# Reading a nanobody interface with UPF0250 protein KDI19_15805

The starting design was a 124-residue nanobody modelled against UPF0250 protein KDI19_15805 from Gammaproteobacteria. The structures and binding effects described here, however plausible, were computed and not measured.

Target sequence: MTTTPRIEFPCDYPVKVIAEAEEGLLHEVVSIAQRHDPTLVMTRVTERMSRNGAYNAITIQLWATGEGQLQRLFEELKECQAVRMVL

Starting nanobody: QVQLVESGGGLVQPGGSLRLSCAASGFTSDINQMAWFRQAPGKEREGVSWLNLKIGLTTYVDSVKDRFTISRHNANNTVYLQMNMLKPEDTAIYYCAAIAFDDDEDDLSIIEYWGQGTQVTVSS

This is the structural model for those sequences.
Amino acid sequence: MTTTPRIEFPCDYPVKVIAEAEEGLLHEVVSIAQRHDPTLVMTRVTERMSRNGAYNAITIQLWATGEGQLQRLFEELKECQAVRMVL
Amino acid sequence: QVQLVESGGGLVQPGGSLRLSCAASGFTSDINQMAWFRQAPGKEREGVSWLNLKIGLTTYVDSVKDRFTISRHNANNTVYLQMNMLKPEDTAIYYCAAIAFDDDEDDLSIIEYWGQGTQVTVSS
Repeated sequence: MTTTPRIEFPCDYPVKVIAEAEEGLLHEVVSIAQRHDPTLVMTRVTERMSRNGAYNAITIQLWATGEGQLQRLFEELKECQAVRMVL
Repeated sequence: QVQLVESGGGLVQPGGSLRLSCAASGFTSDINQMAWFRQAPGKEREGVSWLNLKIGLTTYVDSVKDRFTISRHNANNTVYLQMNMLKPEDTAIYYCAAIAFDDDEDDLSIIEYWGQGTQVTVSS
């Protein structure tokens, strides 16, 4: 087995936020992401709900400019109480 | 059959170090993330550190930042947590977790795998 491949910056990176269904969560997640990517607009954001309505998956097509940017974004997103995982 | 087996726990003095290991086997799909969680007596289980397996990104909870390091062996399937400058408040059962996320157009699938835990005790 070789080492995990590294990503080259800058690039489009599809950040996935998996969270419990909660009113206002999409707005909160997008607001956080916009602080880290000022180019982010709503056409680059999609939301899918699980079949039973228990979870939302929010995908953000982020313009990723560096590892530190992604680290801070992921850490801030995990601070949201409803967020279960960030990929 | 997916299995996660933690090892490396034990008793250590404050200021000491331990390295936890998580051996993962039996995966039939891509795992997106490996993580360490811990649960102290009387407390809820909390996340400690996360490793994104696709891009190598590591993240940490503030209380362990700069003291703990999550890493992966080149041979794959083993994830480590190097714990330095240990404090009594780090005393907990430490759990390894693996997350598989399958974003099929017809179905959203999230599967979490958990180890059985390894005890870390920081005491003089």

Numbering runs sequentially along each chain, without an antibody scheme. The binder's CDR2 loop lay against the target's helix, with Leu57 among target Glu67, Leu70, Gln71 and Phe74. CDR3 covered the strands, placing hydrophobic side chains on target Ile18 and Met85 and acidic ones by target Lys16 and Arg51. CDR1 rested on the target's terminal Leu87.

Each variant was made from the best binder so far, the incumbent, and compared with it.

## The helix and the target's C-terminus

With Leu57→Ile and Glu105→Asp, the predicted interaction was essentially unaffected, and the starting design remained the incumbent. Ile57 lost target Glu67 but still lay against Leu70, Gln71 and Phe74, suggesting that another hydrophobic side chain could serve here. Binder position 105 gave up only a glancing contact with target Arg48.

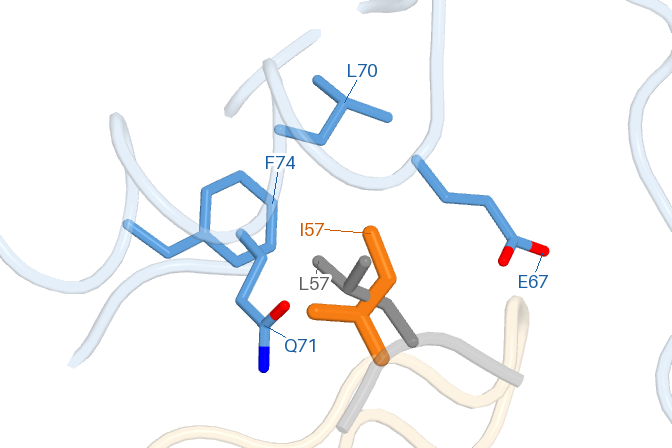
Leu57→Ile, with the old side chain gray, the new one orange, and target Glu67, Leu70, Gln71 and Phe74 blue. Throughout, dashed lines are the polar contacts of just the one model drawn; the discussion ignores those that don't recur across predictions.

For Leu57→Asp with Glu112→Asp, predicted binding strength shrank sharply, and no reliable pose emerged. Binder Glu112 had only grazed target Arg84, so the likelier cause was position 57. Burying a carboxylate beside target Leu70 and Phe74 would strip it of water, and target Glu67 could repel it.

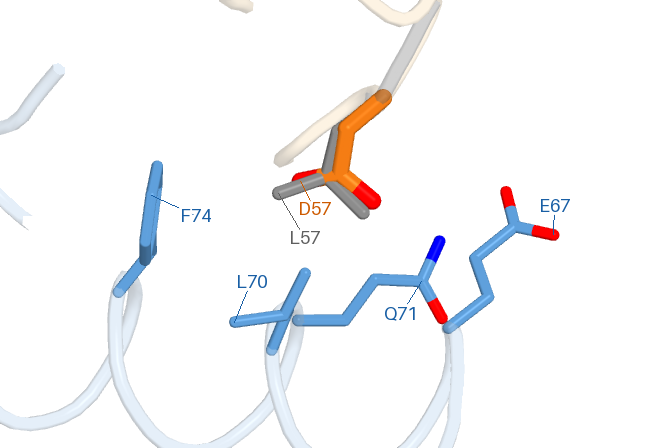
Leu57→Asp laid onto the earlier pose, beside target Glu67, Leu70, Gln71 and Phe74.

Computed binding for Asn32→Tyr, Gln33→Tyr and Gly56→Tyr seemed far weaker than the incumbent's. Binder Asn32 and Gln33 had rested on target Leu87, while Gly56 had skimmed target Thr4. The bulky rings may have crowded the interface, but there was no trustworthy structure in which to check.

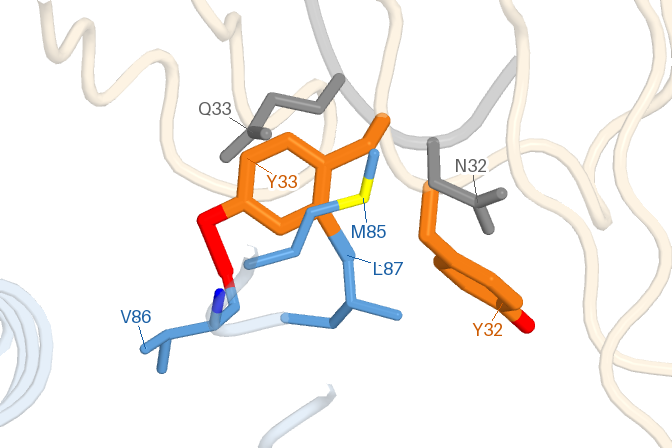
Gln33→Tyr and Asn32→Tyr near target Met85, Val86 and Leu87.

## The strand face and the contacts around CDR2

Next came Phe101→Gly with Glu112→Arg, which greatly diminished predicted binding and left the pose uncertain. Glycine removed the ring that had covered target Lys16, Ile18 and Leu87, and may have loosened the loop. Arginine put a positive charge at a position that had been near target Arg84. Either could have hurt.

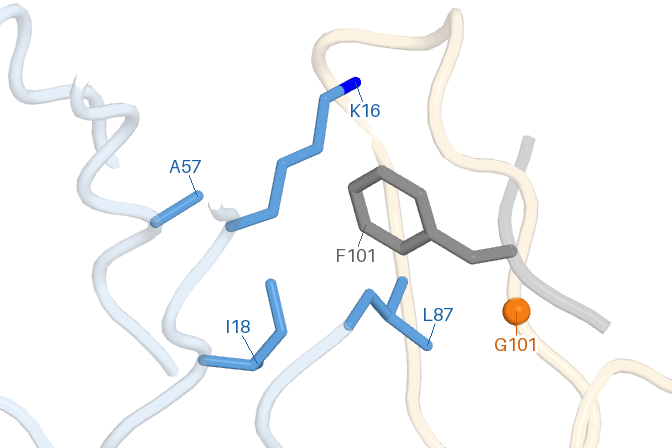
Phe101→Gly with target Lys16, Ile18, Ala57 and Leu87.

The Trp50→Gln, Lys54→Tyr and Glu112→Tyr variant showed much poorer predicted binding and could not be placed with confidence. Binder Trp50 had leaned on target Lys78, whereas Lys54 and Glu112 had only brushed target Pro5 and Arg84. An aromatic ring suits lysine's long side chain, making its loss a reasonable suspect.

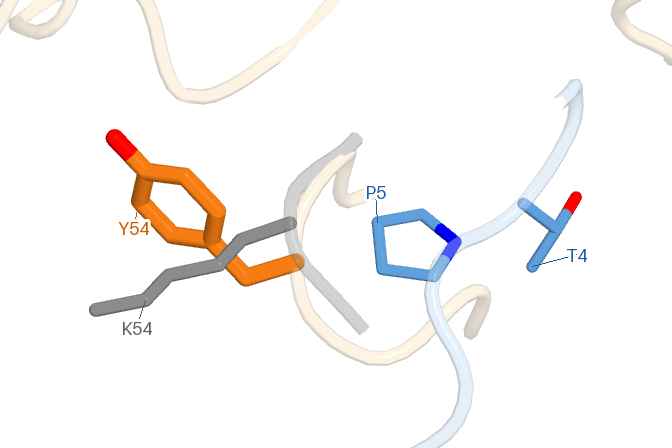
Lys54→Tyr beside target Thr4 and Pro5.

After Gln33→Ile, Leu53→Pro and Asp106→Tyr, the modelled interface was plausibly less stable. Ile33 still met target Leu87, and Pro53 and Tyr106 gained only faint contacts with target Pro5 and Arg48. Binder Leu57 lost target Glu67. Proline may have strained CDR2, but the contacts did not clearly explain the decline.

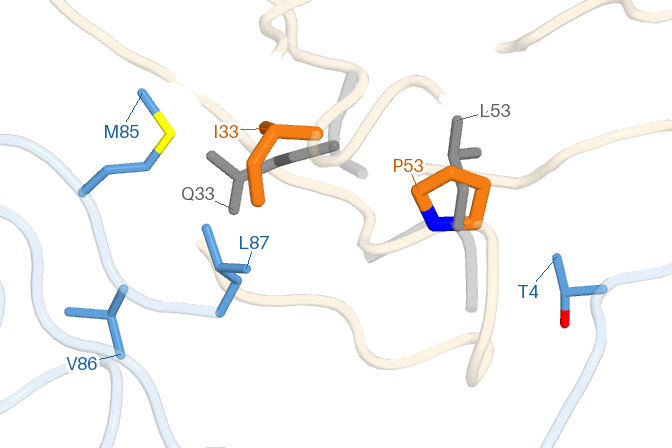
Gln33→Ile and Leu53→Pro with target Thr4, Met85, Val86 and Leu87.

Under Thr58→Ser, Thr59→Ala and Asp103→Asn, interaction was predicted to be strongly disfavoured, with no dependable pose. Binder Thr58 had bonded to target Gln71 through its backbone, as serine also could. Alanine, however, lacked the hydroxyl that had linked Thr59 to target Lys78, and neutral asparagine could not reproduce the salt bridge from Asp103 to target Lys16. Those losses probably mattered more.

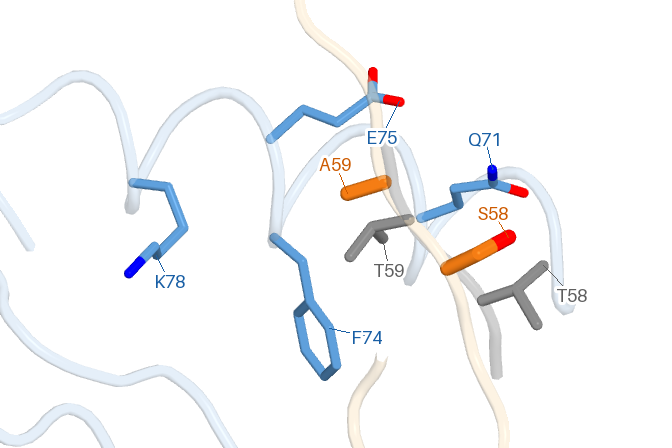
Thr59→Ala and Thr58→Ser beside target Gln71, Phe74, Glu75 and Lys78.

For Leu53→Tyr with Phe101→Ile, predicted binding strength persisted at about the same level, so the incumbent stayed. Ile101 kept target Leu87 but let go of Lys16 and Ile18, while Tyr53 just reached target Thr4 and Pro5. Gains elsewhere may have compensated: binder Leu108 formed a backbone hydrogen bond to target Tyr55, and binder Glu112 settled against target Met85.

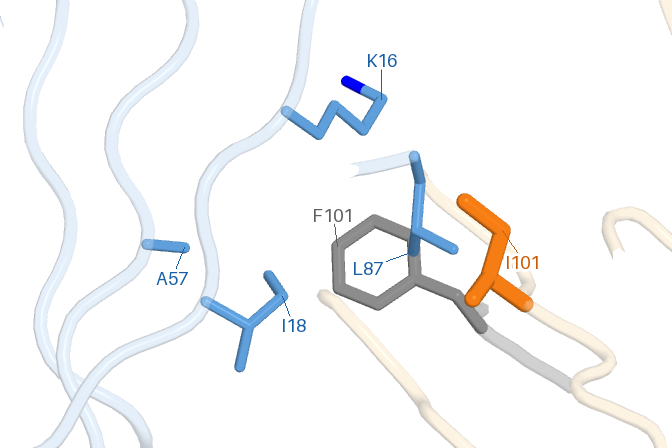
Phe101→Ile with target Lys16, Ile18, Ala57 and Leu87.

## Hydrophobic side chains in CDR3 and CDR2

Modelled binding for Leu53→Asp, Glu105→Pro and Leu108→Thr seemed weaker than the incumbent's. Leu108 had nestled against target Ser50 and Ala57, but the smaller, more polar threonine only skimmed the target from Arg48 to Arg51. Asp53 hardly engaged. New hydrogen bonds, from the Pro105 backbone to target Arg48 and from binder Ser109 to target Arg51, apparently did not repay the lost packing.

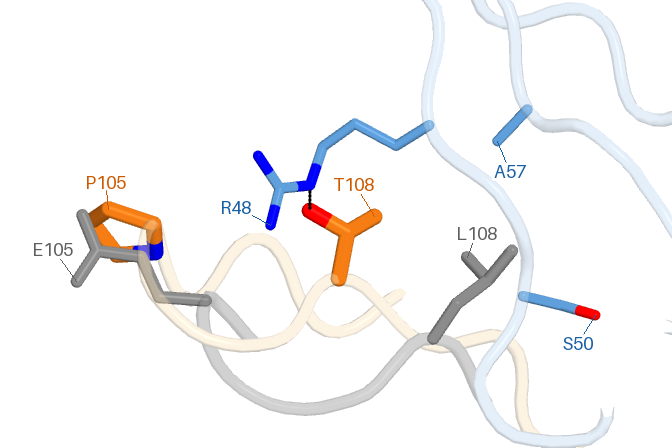
Leu108→Thr and Glu105→Pro near target Arg48, Ser50 and Ala57.

Asn32→Leu, Ile55→Pro and Asp103→Gln were examined together, and predicted binding was greatly diminished. No convincing pose remained. Binder Asn32 had touched target Leu87, and binder Ile55 had fitted against target Ile7 and Tyr13, a fit that proline could distort. The charge facing target Lys16 was also removed again, so the cause stayed ambiguous.

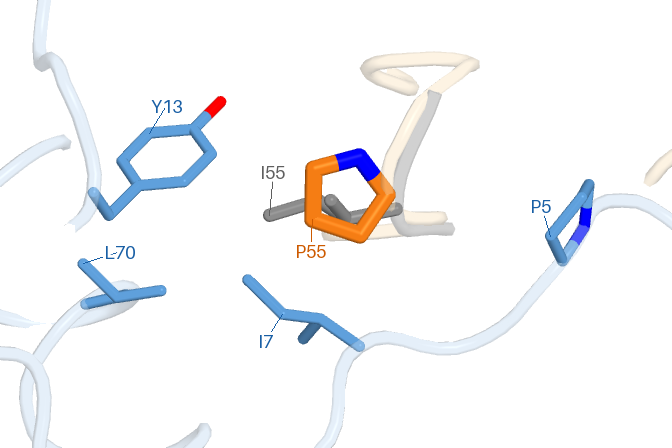
Ile55→Pro laid onto the earlier pose, with target Pro5, Ile7, Tyr13 and Leu70.

The Thr59→Glu, Leu108→Tyr and Ile110→Asn variant showed far poorer computed binding. Glu59 formed a salt bridge with target Lys78 and Tyr108 reached target Ile18, but Asn110 abandoned the isoleucine's contacts with target Ile18 and Met85. Along the helix, binder Trp50, Thr58 and Lys65 lost target Lys78, Gln71 and Glu75, respectively. A polar amide probably suited the hydrophobic patch badly, and the new salt bridge came amid a wider loss of grip.

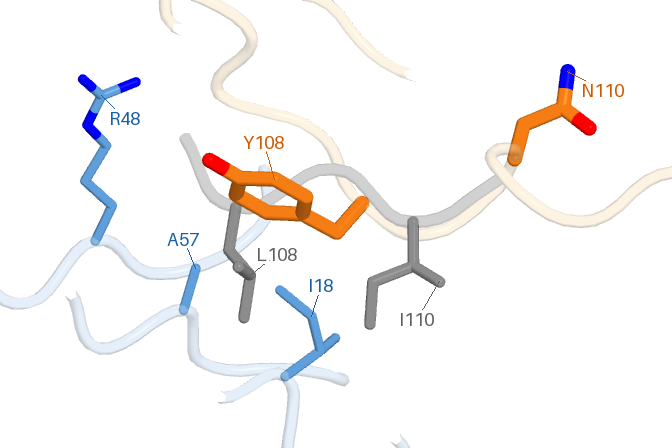
Leu108→Tyr and Ile110→Asn with target Ile18, Arg48 and Ala57, the old binder laid onto the new pose.

After Leu57→Ser, Asp106→Tyr and Leu108→Ile, the interface was predicted to be much less stable, and its geometry was unresolved. Binder Asp106 had made no lasting contact, while branching at 108 may have altered the fit against target Ser50 and Ala57. Serine, like aspartate earlier, withdrew hydrophobic bulk from the helix. The starting design was still the incumbent.

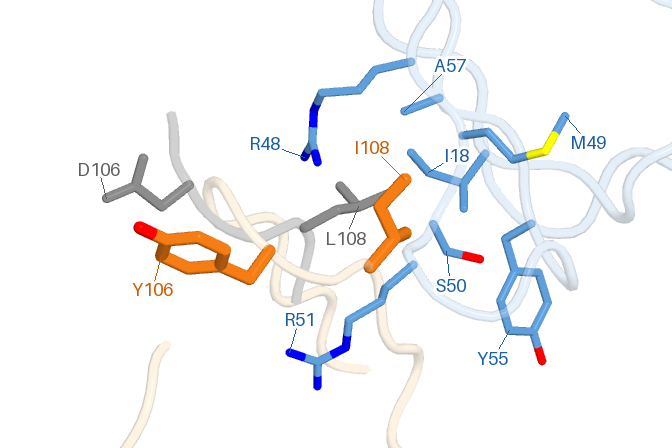
Leu108→Ile and Asp106→Tyr near target Ile18, Arg48 to Arg51, Tyr55 and Ala57.

## Around target Met85 and its charged neighbours

Under Lys54→Ala and Ile110→Phe, interaction was predicted to be favoured, and this variant became the incumbent. Phe110 kept target Ile18 and Met85, extended to target Tyr55 and Arg84, and made a backbone hydrogen bond to that tyrosine. Binder Gln33 bonded to the backbone of target Val86, and binder Asp103 and Leu108 engaged target Arg48. Since Ala54, like lysine, merely grazed target Pro5, fuller coverage by the ring was the likelier explanation, although neither substitution was tested alone.

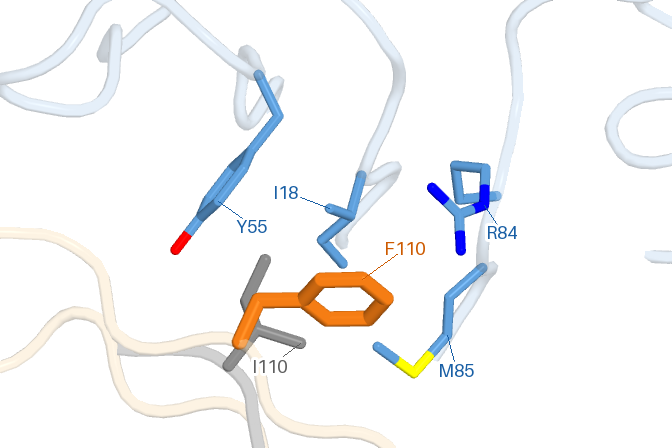
Ile110→Phe among target Ile18, Tyr55, Arg84 and Met85.

For Gln33→Glu, Thr58→Ala and Ile99→Phe, predicted binding strength grew, and all were carried forward. Position 33 traded target Val86 and Leu87 for packing against Met85 and a salt bridge with Lys78. Ala58 kept the backbone bond to target Gln71, and Phe99 stayed on target Met85. The charge pair, with new backbone bonds from binder Asp104 and Asp106 to target Arg48 and Arg51, may have outweighed losses that included binder Thr59's hydrogen bond to target Lys78.

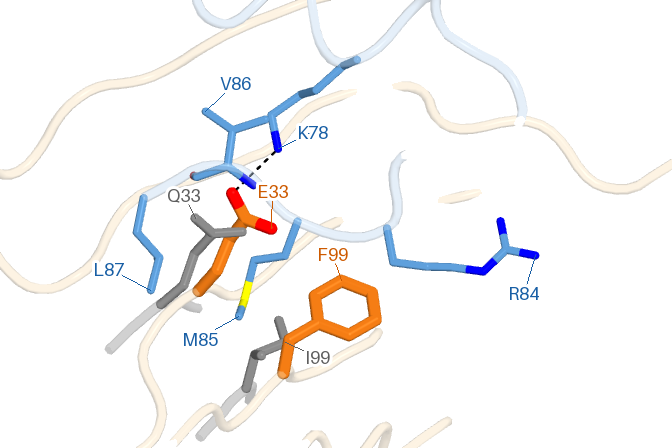
Gln33→Glu and Ile99→Phe with target Lys78 and Arg84 to Leu87.

Computed binding for Asn52→Val, Phe101→Leu and Asp103→Glu seemed stronger than the incumbent's, and this variant took its place. Val52 sat against target Phe74 and Leu87, which asparagine had scarcely reached. Leu101 covered less than phenylalanine but held target Lys16 and Ile18, while the longer Glu103 paired with both target Lys16 and Arg48. Binder Phe99 eased away from target Met85. Better hydrophobic matching and longer acidic reach could both have helped.

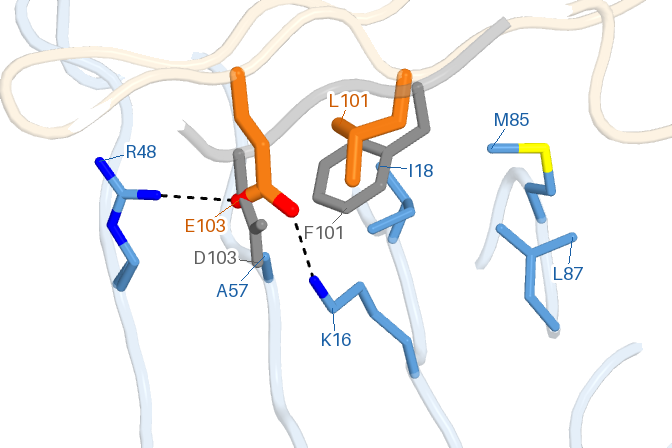
Phe101→Leu and Asp103→Glu with target Lys16, Ile18, Arg48, Ala57, Met85 and Leu87.

After Asn32→Ala, Ile55→Val and Phe99→Glu, the modelled interface was plausibly far less stable, and the incumbent stayed. The pose shifted, carrying binder position 55 from target Ile7 and Tyr13 onto the helix. Ala32 kept its partners and Glu99 paired with target Arg84, but binder Glu33, Trp50 and Val52 lost their packing against target Met85, Lys78 and Leu87, respectively. The new charge or the shorter valine may have encouraged a poorer seating.

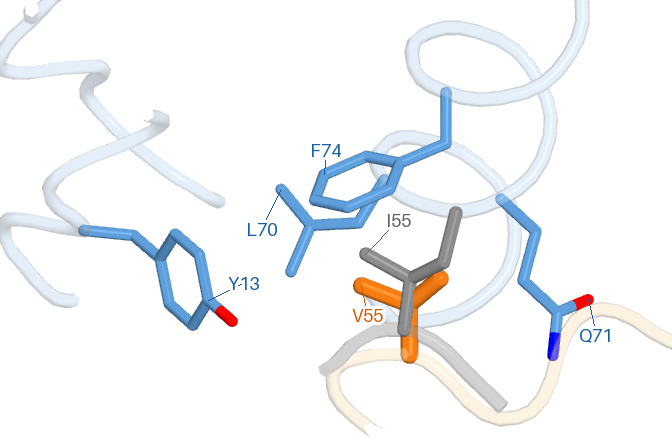
Ile55→Val with target Tyr13, Leu70, Gln71 and Phe74, the old binder laid onto the new pose.

## The interface as a whole

The best design carried Gln33→Glu, Asn52→Val, Lys54→Ala, Thr58→Ala, Ile99→Phe, Phe101→Leu, Asp103→Glu and Ile110→Phe. It was predicted to bind far better than the start, in a confidently modelled pose.

Final nanobody: QVQLVESGGGLVQPGGSLRLSCAASGFTSDINEMAWFRQAPGKEREGVSWLVLAIGLATYVDSVKDRFTISRHNANNTVYLQMNMLKPEDTAIYYCAAFALDEDEDDLSFIEYWGQGTQVTVSS

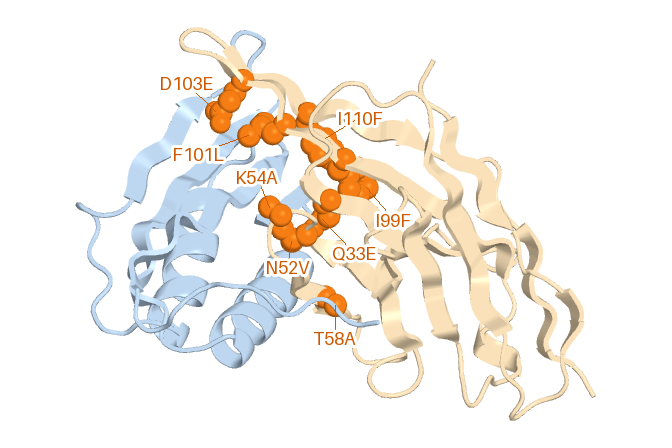
The final complex, with the target pale blue, the binder pale orange and the substituted side chains as orange spheres.

Because substitutions always came in groups, the preferences at single positions remain inferences. On the helix side, the predictions favoured leucine or isoleucine at binder 57 and valine at 52 against target Phe74, with binder Trp50 and Ile55 retained. On the strands, they favoured phenylalanine at binder 110 over target Ile18, Tyr55 and Met85, leucine at binder 108, and a hydrophobic side chain at 101 that need not be aromatic. Around this packing they favoured acids: binder Glu33 for target Lys78, Glu103 for target Lys16 and Arg48, and Glu112 for target Arg84.

The predictions disfavoured variants with polar residues at binder 57 or 110, glycine at 101, a neutral amide at 103, proline in CDR2 or paired tyrosines in CDR1. They also gave no advantage to a new salt bridge when it came with the loss of established contacts along the helix.